# Mutations in a minibinder designed against DsrE

The target is the bacterial sulfur reduction protein DsrE, or possibly one domain of it. Its binding site is built largely from β-strands, offering backbone hydrogen bonds alongside hydrophobic side chains.

Target sequence: MQVLFIISTDDGETIYNAMRMANIGIKKGDEVGVFMLGKGVLFEKSGSKEFDVMEQINQFTEKGDFYV

Starting 89-residue minibinder: SSSLEFEPESLAKFDKLPADVQKAVREAIKIAERAAEALKNGEPPELELDEDLPYPFVIIVTLTEDGVTVIIDQPDPNGEEIVITATRN

Here is the predicted structure of the unmutated complex.
């Protein structure tokens, strides 16, 4: 693992932007993990049409390590 | 595997952070190092905090052979990114 994102917010825009950065890391060939902690465990209900959190997470899990 | 020492410039920045942010940074580094070690050994990482994080934010920990870099988003309402670097001795 080279990069770890720790997300402890339920704010959909913040989670969305963090997951976009995590996906950029995967695209660059980095080993990336994402740990949802605290309020971050609410991520399934945090997104919106504008900030589609689950789209980014589903894309991430193809090659990244996602933990709740 | 060895102890981490903050770079002098980073230590000065770290010491100026609110106490709850300092605590969150120390916890994030501990989690990242434990997770990396577990995955290196082919084991599931432990994802438990010793203490609760004080408020919602994002912490990004980058691990290298030489050390660690921590980026903290949203602890500062001005949106300023805080970057902290520590070297493994």
């Amino acid at each position: 693992m080279q990069v770890l994102f720790i997300i402890s917010t339920d704010d959909g825009e913040t989670i969305y932007n963090a997951m976009r950065m995590a996906n950029i890391g995967i695209k660059k060939g980095d080993e990336v993990g994402v740990f949802m902690l605290g309020k971050g465990v609410l991520f399934e209900k945090s997104g919106s049409k504008e900030f589609d959190v689950m789209e980014q997470i589903n894309q991430f899990t193809e090659k990244g390590d996602f933990y709740v | 595997s060895s102890s981490l020492e903050f770079e002098p410039e980073s230590l000065a920045k770290f010491d100026k952070l609110p106490a709850d942010v300092q605590k969150a940074v120390r916890e994030a580094i501990k989690i990242a190092e434990r997770a990396a070690e577990a995955l290196k050994n082919g084991e599931p990482p432990e994802l438990e905090l010793d203490e609760d994080l004080p408020y919602p934010f994002v912490i990004i920990v980058t691990l290298t052979e030489d050390g660690v870099t921590v980026i903290i988003d949203q602890p500062d309402p001005n949106g300023e990114e805080i970057v902290i670097t520590a070297t493994r001795n």

In the starting complex, binder Phe57, Ile59, Val61 and Leu63, on strand 1, pair backbone to backbone with target Ser8, Ile6, Leu4 and Gln2, respectively. The binder's helix 2 and the following loop cover target Met1, Leu4, Phe35, Leu37 and Tyr67.

All structures and binding changes here are computed rather than measured. Each trial is compared with the parent sequence, the best design at that point.

## Trial 1: S2P

For S2P, the prediction is that binding improves. Neither serine nor proline at this position in the binder's N-terminal loop keeps a target contact, so the contacts do not explain the gain. S2P is carried forward.

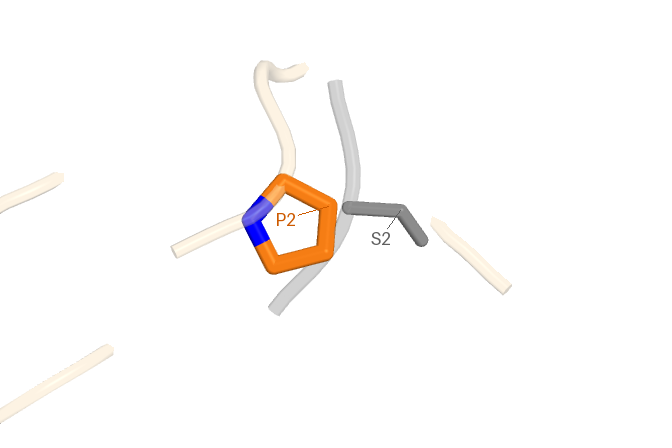
S2P with the old binder overlaid on the new pose, the old side chain gray and the new orange; target residues, otherwise blue, are too distant to appear. These views use one predicted model apiece and draw its polar contacts as dashes; only those that persist from model to model count as bonds in the text.

## Trial 2: I31R

I31R is predicted to bind far more loosely than the parent sequence. On binder helix 2, isoleucine grazes target Ile6, whereas arginine grazes target Leu4 and Leu37. A long, charged side chain probably fits poorly among these nonpolar residues. Ile31 stays.

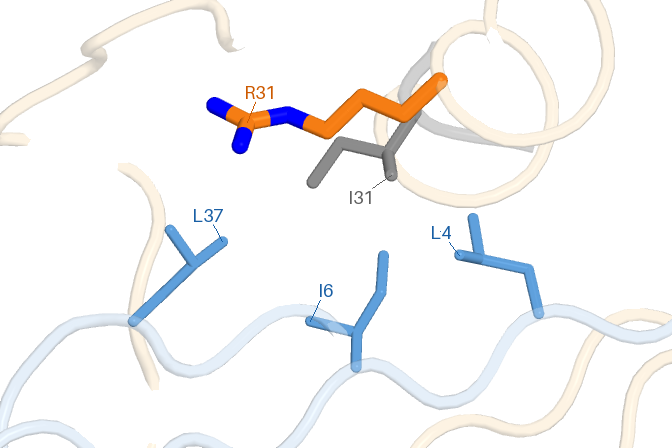
I31R, overlaid on the new pose, with target Leu4, Ile6 and Leu37.

## Trial 3: L47P

The L47P variant underperforms the parent sequence in modelled binding. Both residues rest against target Phe35, so no lost contact accounts for this. Proline may constrain the binder loop or fill the hydrophobic surface less well. Leu47 stays.

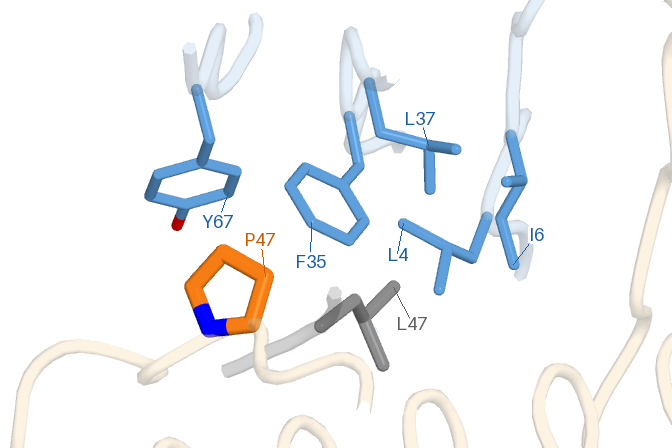
L47P with target Leu4, Ile6, Phe35, Leu37 and Tyr67.

## Trial 4: I31V

If I31V is made, the parent sequence is expected to remain much the better binder. Valine sits against target Leu4 in place of isoleucine's light contact with Ile6. Since both valine and arginine fare badly, the position seems to need isoleucine's shape as well as its hydrophobicity. The mutation is dropped.

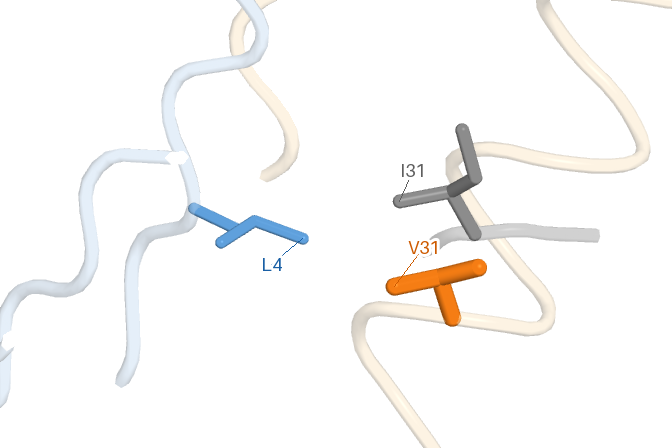
I31V, overlaid on the new pose, with target Leu4.

## Trial 5: T64D

Put simply, T64D tightens predicted binding. Threonine on binder strand 1 has no lasting target contact, while aspartate brushes target Met1, and binder Leu47 gains packing against target Leu37. That packing, or attraction to the target's positive amino terminus, may contribute. T64D is carried forward.

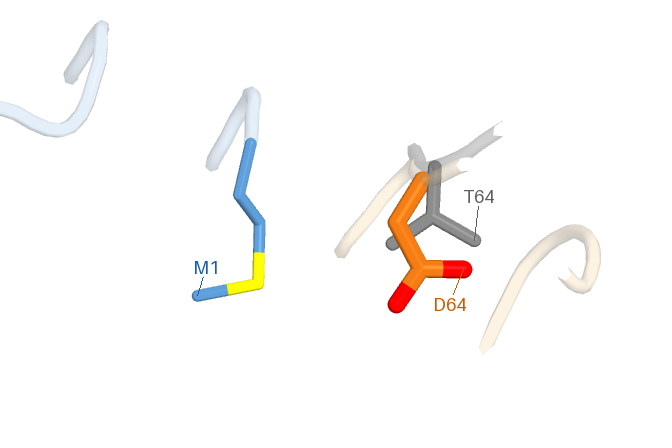
T64D with target Met1.

## Trial 6: Y55L and I60M

With Y55L and I60M together, computed binding gets much worse. Binder loop residue 55 loses its backbone hydrogen bond to target Ser8. On strand 1, methionine keeps isoleucine's contact with target Phe5 and adds Val3. The lost bond may matter, but this trial cannot separate the mutations. Neither is kept.

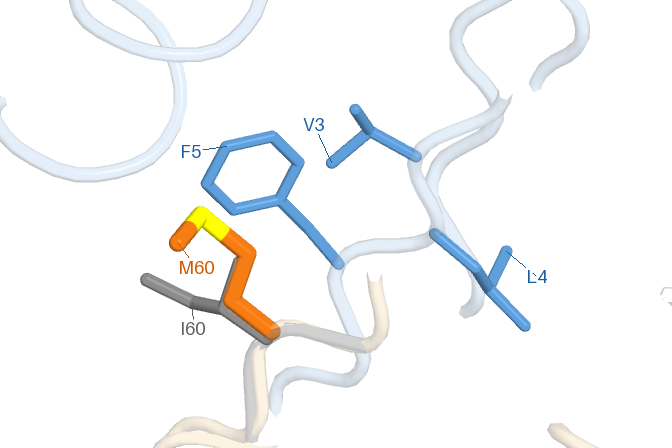
I60M with target Val3, Leu4 and Phe5.

## Trial 7: T62A

For T62A, the prediction is that binding holds steady. Threonine on binder strand 1 lies against target Met1, while alanine only skims Met1, Gln2 and Val3. The threonine side chain apparently contributes little. The parent sequence is unchanged.

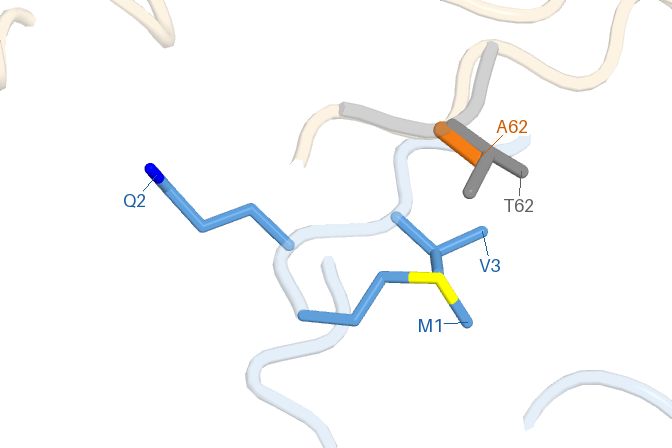
T62A with target Met1, Gln2 and Val3.

## Trial 8: I60Y

I60Y is predicted to bind more loosely than the parent sequence. Tyrosine preserves this strand position's contact with target Phe5 and also reaches Met21 on a target helix. Its bulk or polar hydroxyl may cost more than the added contact returns. Ile60 stays.

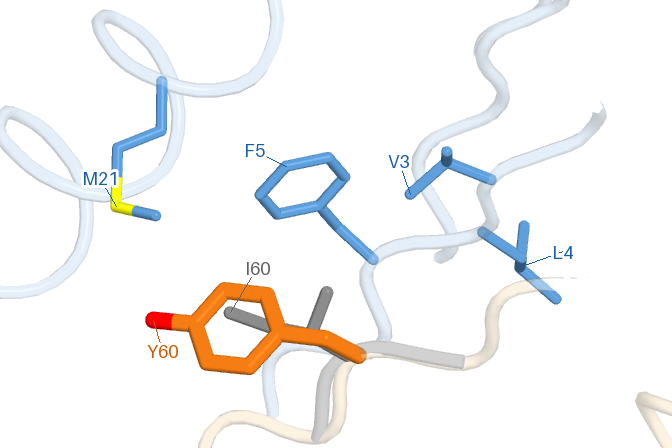
I60Y with target Val3, Leu4, Phe5 and Met21.

## Trial 9: Y55S

The Y55S variant falls far short of the parent sequence in modelled binding. The backbone hydrogen bond to target Ser8 gives way to a faint contact. Binder Pro45 also loses target Leu4, and binder Leu47 loses target Ile6 and Leu37. Because the bond disappears in both the serine and leucine variants, the tyrosine ring may hold this loop in position. Tyr55 stays.

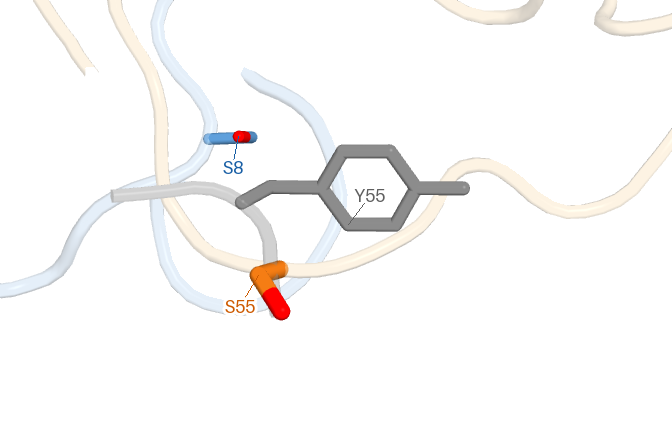
Y55S with target Ser8.

## Trial 10: L49P

If L49P is made, the variant is expected to match the parent sequence as a binder. Leucine in this binder loop meets target Leu37, whereas proline has no persistent partner, suggesting that the contact is dispensable. The mutation is not adopted.

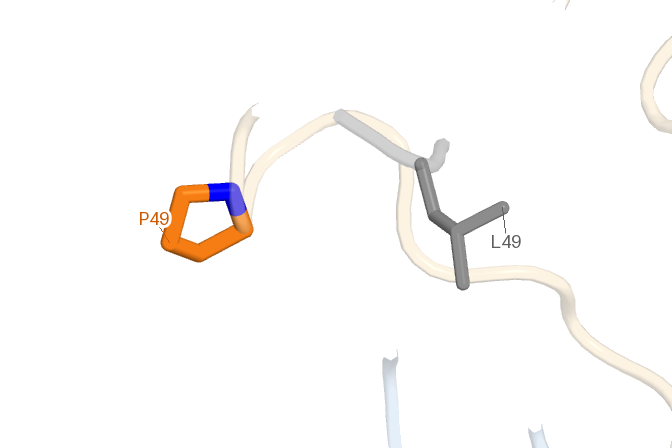
L49P, overlaid on the new pose, with no target residue near enough to show.

## Trial 11: L63V

In short, L63V makes the binder hold the target more tightly in the model. Valine preserves strand 1's backbone pairing with target Gln2 but gives up leucine's packing there. Binder Leu39 gains a backbone hydrogen bond to that glutamine, and binder Phe57 settles against target Ser8. The smaller, β-branched valine suits a strand and may let helix 2 approach. L63V is carried forward.

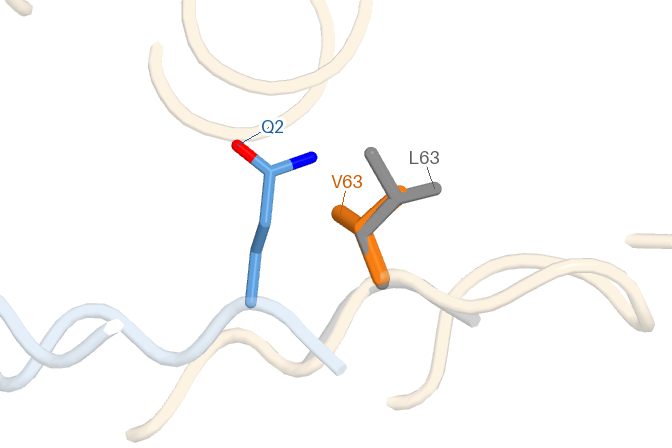
L63V with target Gln2.

## Trial 12: V61Q

With V61Q, computed binding gets much worse. Strand 1's backbone pairing with target Leu4 survives, and binder Thr62 and Pro75 gain contacts with target Val3 and Thr14, respectively. However, binder Ile31 loses target Leu37, binder Pro45 loses target Leu4, and binder Leu39 no longer bonds to target Gln2. The longer, polar glutamine probably disturbs the hydrophobic packing beside the strand. Val61 stays.

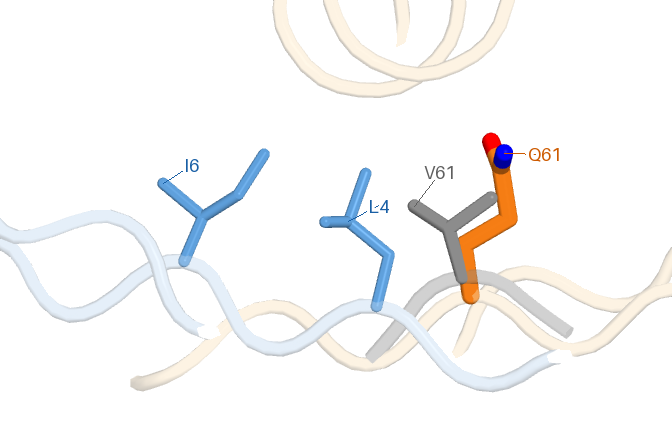
V61Q with target Leu4 and Ile6.

## Trial 13: T62A and T69K

For T62A with T69K, predicted binding is essentially unchanged. Alanine again trades packing against target Met1 for light contacts with Met1, Gln2 and Val3. Position 69, on binder strand 2, engages the target as neither threonine nor lysine. Neither mutation is kept.

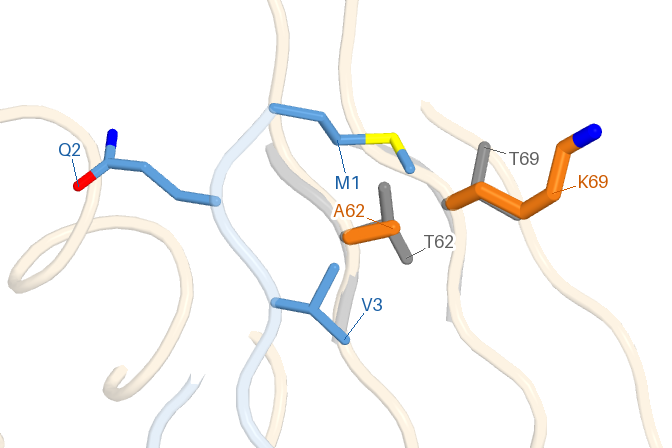
T62A and T69K with target Met1, Gln2 and Val3.

## Trial 14: P75T and A86V

P75T with A86V is predicted to bind more tightly than the parent sequence. These positions, on binder strands 2 and 3, make no stable target contact before or after, leaving the gain unexplained by contacts. Threonine and valine both favor strands and might steady the binder's sheet, though neither can be credited alone. Both are carried forward.

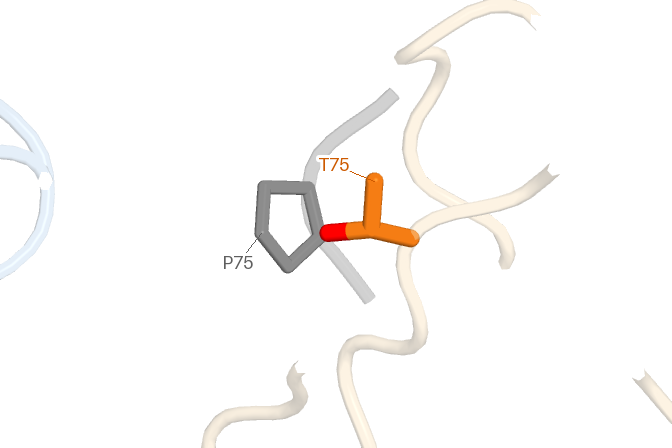
P75T, overlaid on the new pose, with no target residue in range.

## Trial 15: K40N and L47E

The variant with K40N and L47E greatly underperforms the parent sequence in modelled binding. Position 40, on binder helix 2, has no regular target partner either way. Binder Leu47 nestles against target Ile6 and Phe35, whereas glutamate only grazes Phe35. Binder Pro44 gains target Tyr67, but binder Leu39 loses its bond to target Gln2. Charge on a hydrophobic surface is a plausible cause, although L47E is not tested alone. Both are dropped.

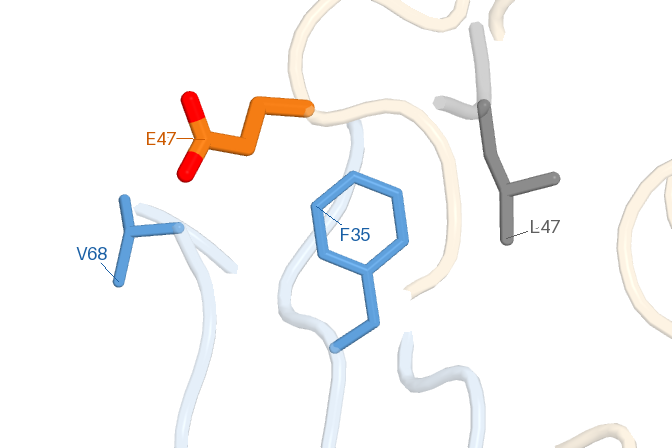
L47E, overlaid on the new pose, with target Phe35 and Val68.

## Trial 16: L47R

If L47R is made, the parent sequence is expected to remain the better binder. Leucine's packing against target Ile6 and Phe35 becomes glancing contact with Phe35, Leu37 and Val41, while binder Pro44 gains target Tyr67. Together with the proline and glutamate variants, this suggests a need for a nonpolar side chain with leucine's reach. Leu47 stays.

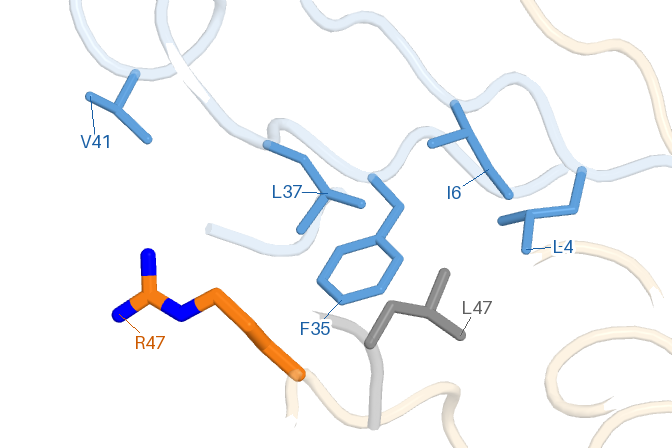
L47R with target Leu4, Ile6, Phe35, Leu37 and Val41.

## Trial 17: T62A

Put simply, T62A leaves the current parent sequence's predicted binding about as it was. Close contact with target Met1 again loosens to a brush with Met1, Gln2 and Val3, consistent with a position that tolerates a smaller side chain. Binder Thr62 stays.

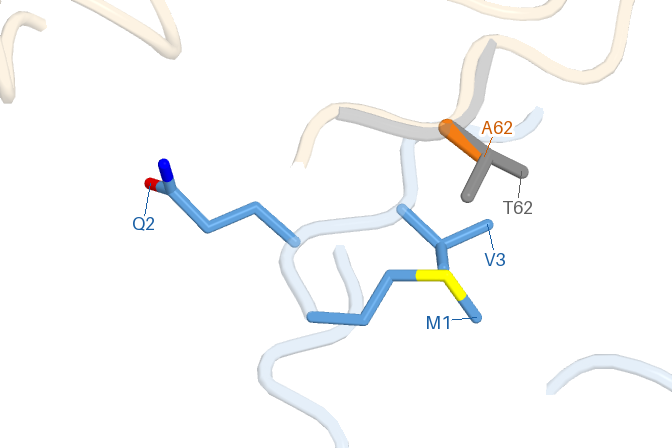
T62A beside target Met1, Gln2 and Val3.

## Trial 18: E9D

With E9D, computed binding stays about where it was. The mutation shortens an acidic side chain on binder helix 1, and neither form maintains a target contact. It is not adopted.

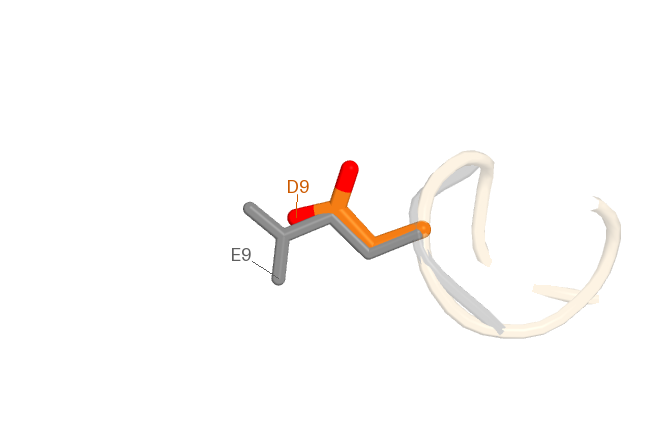
E9D, with no target residue near enough to show.

## Trial 19: E7L

For E7L, the prediction is that binding holds steady. This binder loop position has no consistent target contact as glutamate or leucine, which probably explains why removing its charge matters little. Glu7 stays.

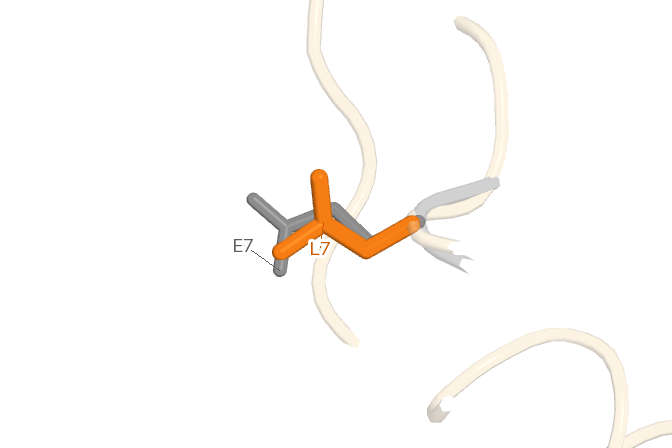
E7L, with no target residue in range.

## The resulting design

The best design carries S2P, L63V, T64D, P75T and A86V. Its predicted binding is far better than that of the starting design, and its interface is modelled with confidence.

Final sequence: SPSLEFEPESLAKFDKLPADVQKAVREAIKIAERAAEALKNGEPPELELDEDLPYPFVIIVTVDEDGVTVIIDQTDPNGEEIVITVTRN

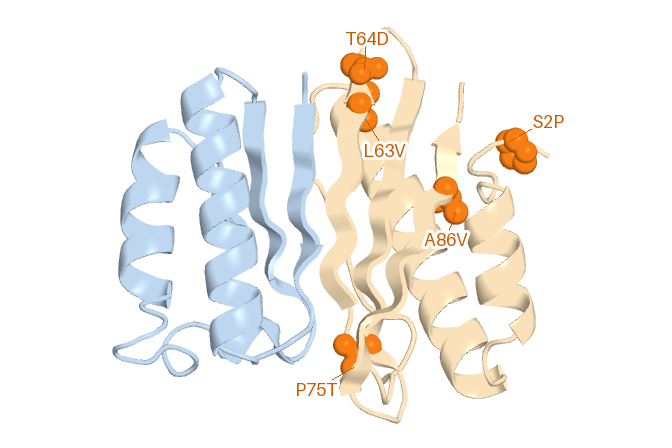
The final complex, with the target pale blue, the binder pale orange and side chains that differ from the start as orange spheres.

## What the target wants from a binder

The predictions favor a binder strand that pairs with the target's: Phe57, Ile59, Val61 and Val63 bond to the backbone of target Ser8, Ile6, Leu4 and Gln2. Between them, binder Val58 and Ile60 meet target Ile7 and Phe5. Nonpolar, β-branched side chains are preferred at binder positions 60, 61 and 63.

Beside the strand, the predictions favor closely fitted hydrophobic cover, with binder Ile31 against target Ile6 and Leu37, binder Leu47 against target Ile6 and Phe35, and binder Pro45 against target Leu4, Phe35 and Tyr67. In the binder, Tyr55 appears to support this covering loop, and Asp64 is favored at the rim. Pro2 and the Thr75–Val86 pair help without steady target contact.

The changes to avoid in the binder, by these predictions, are charge at 31 or 47, valine at 31, proline at 47, tyrosine at 60, glutamine at 61 and loss of the tyrosine at 55.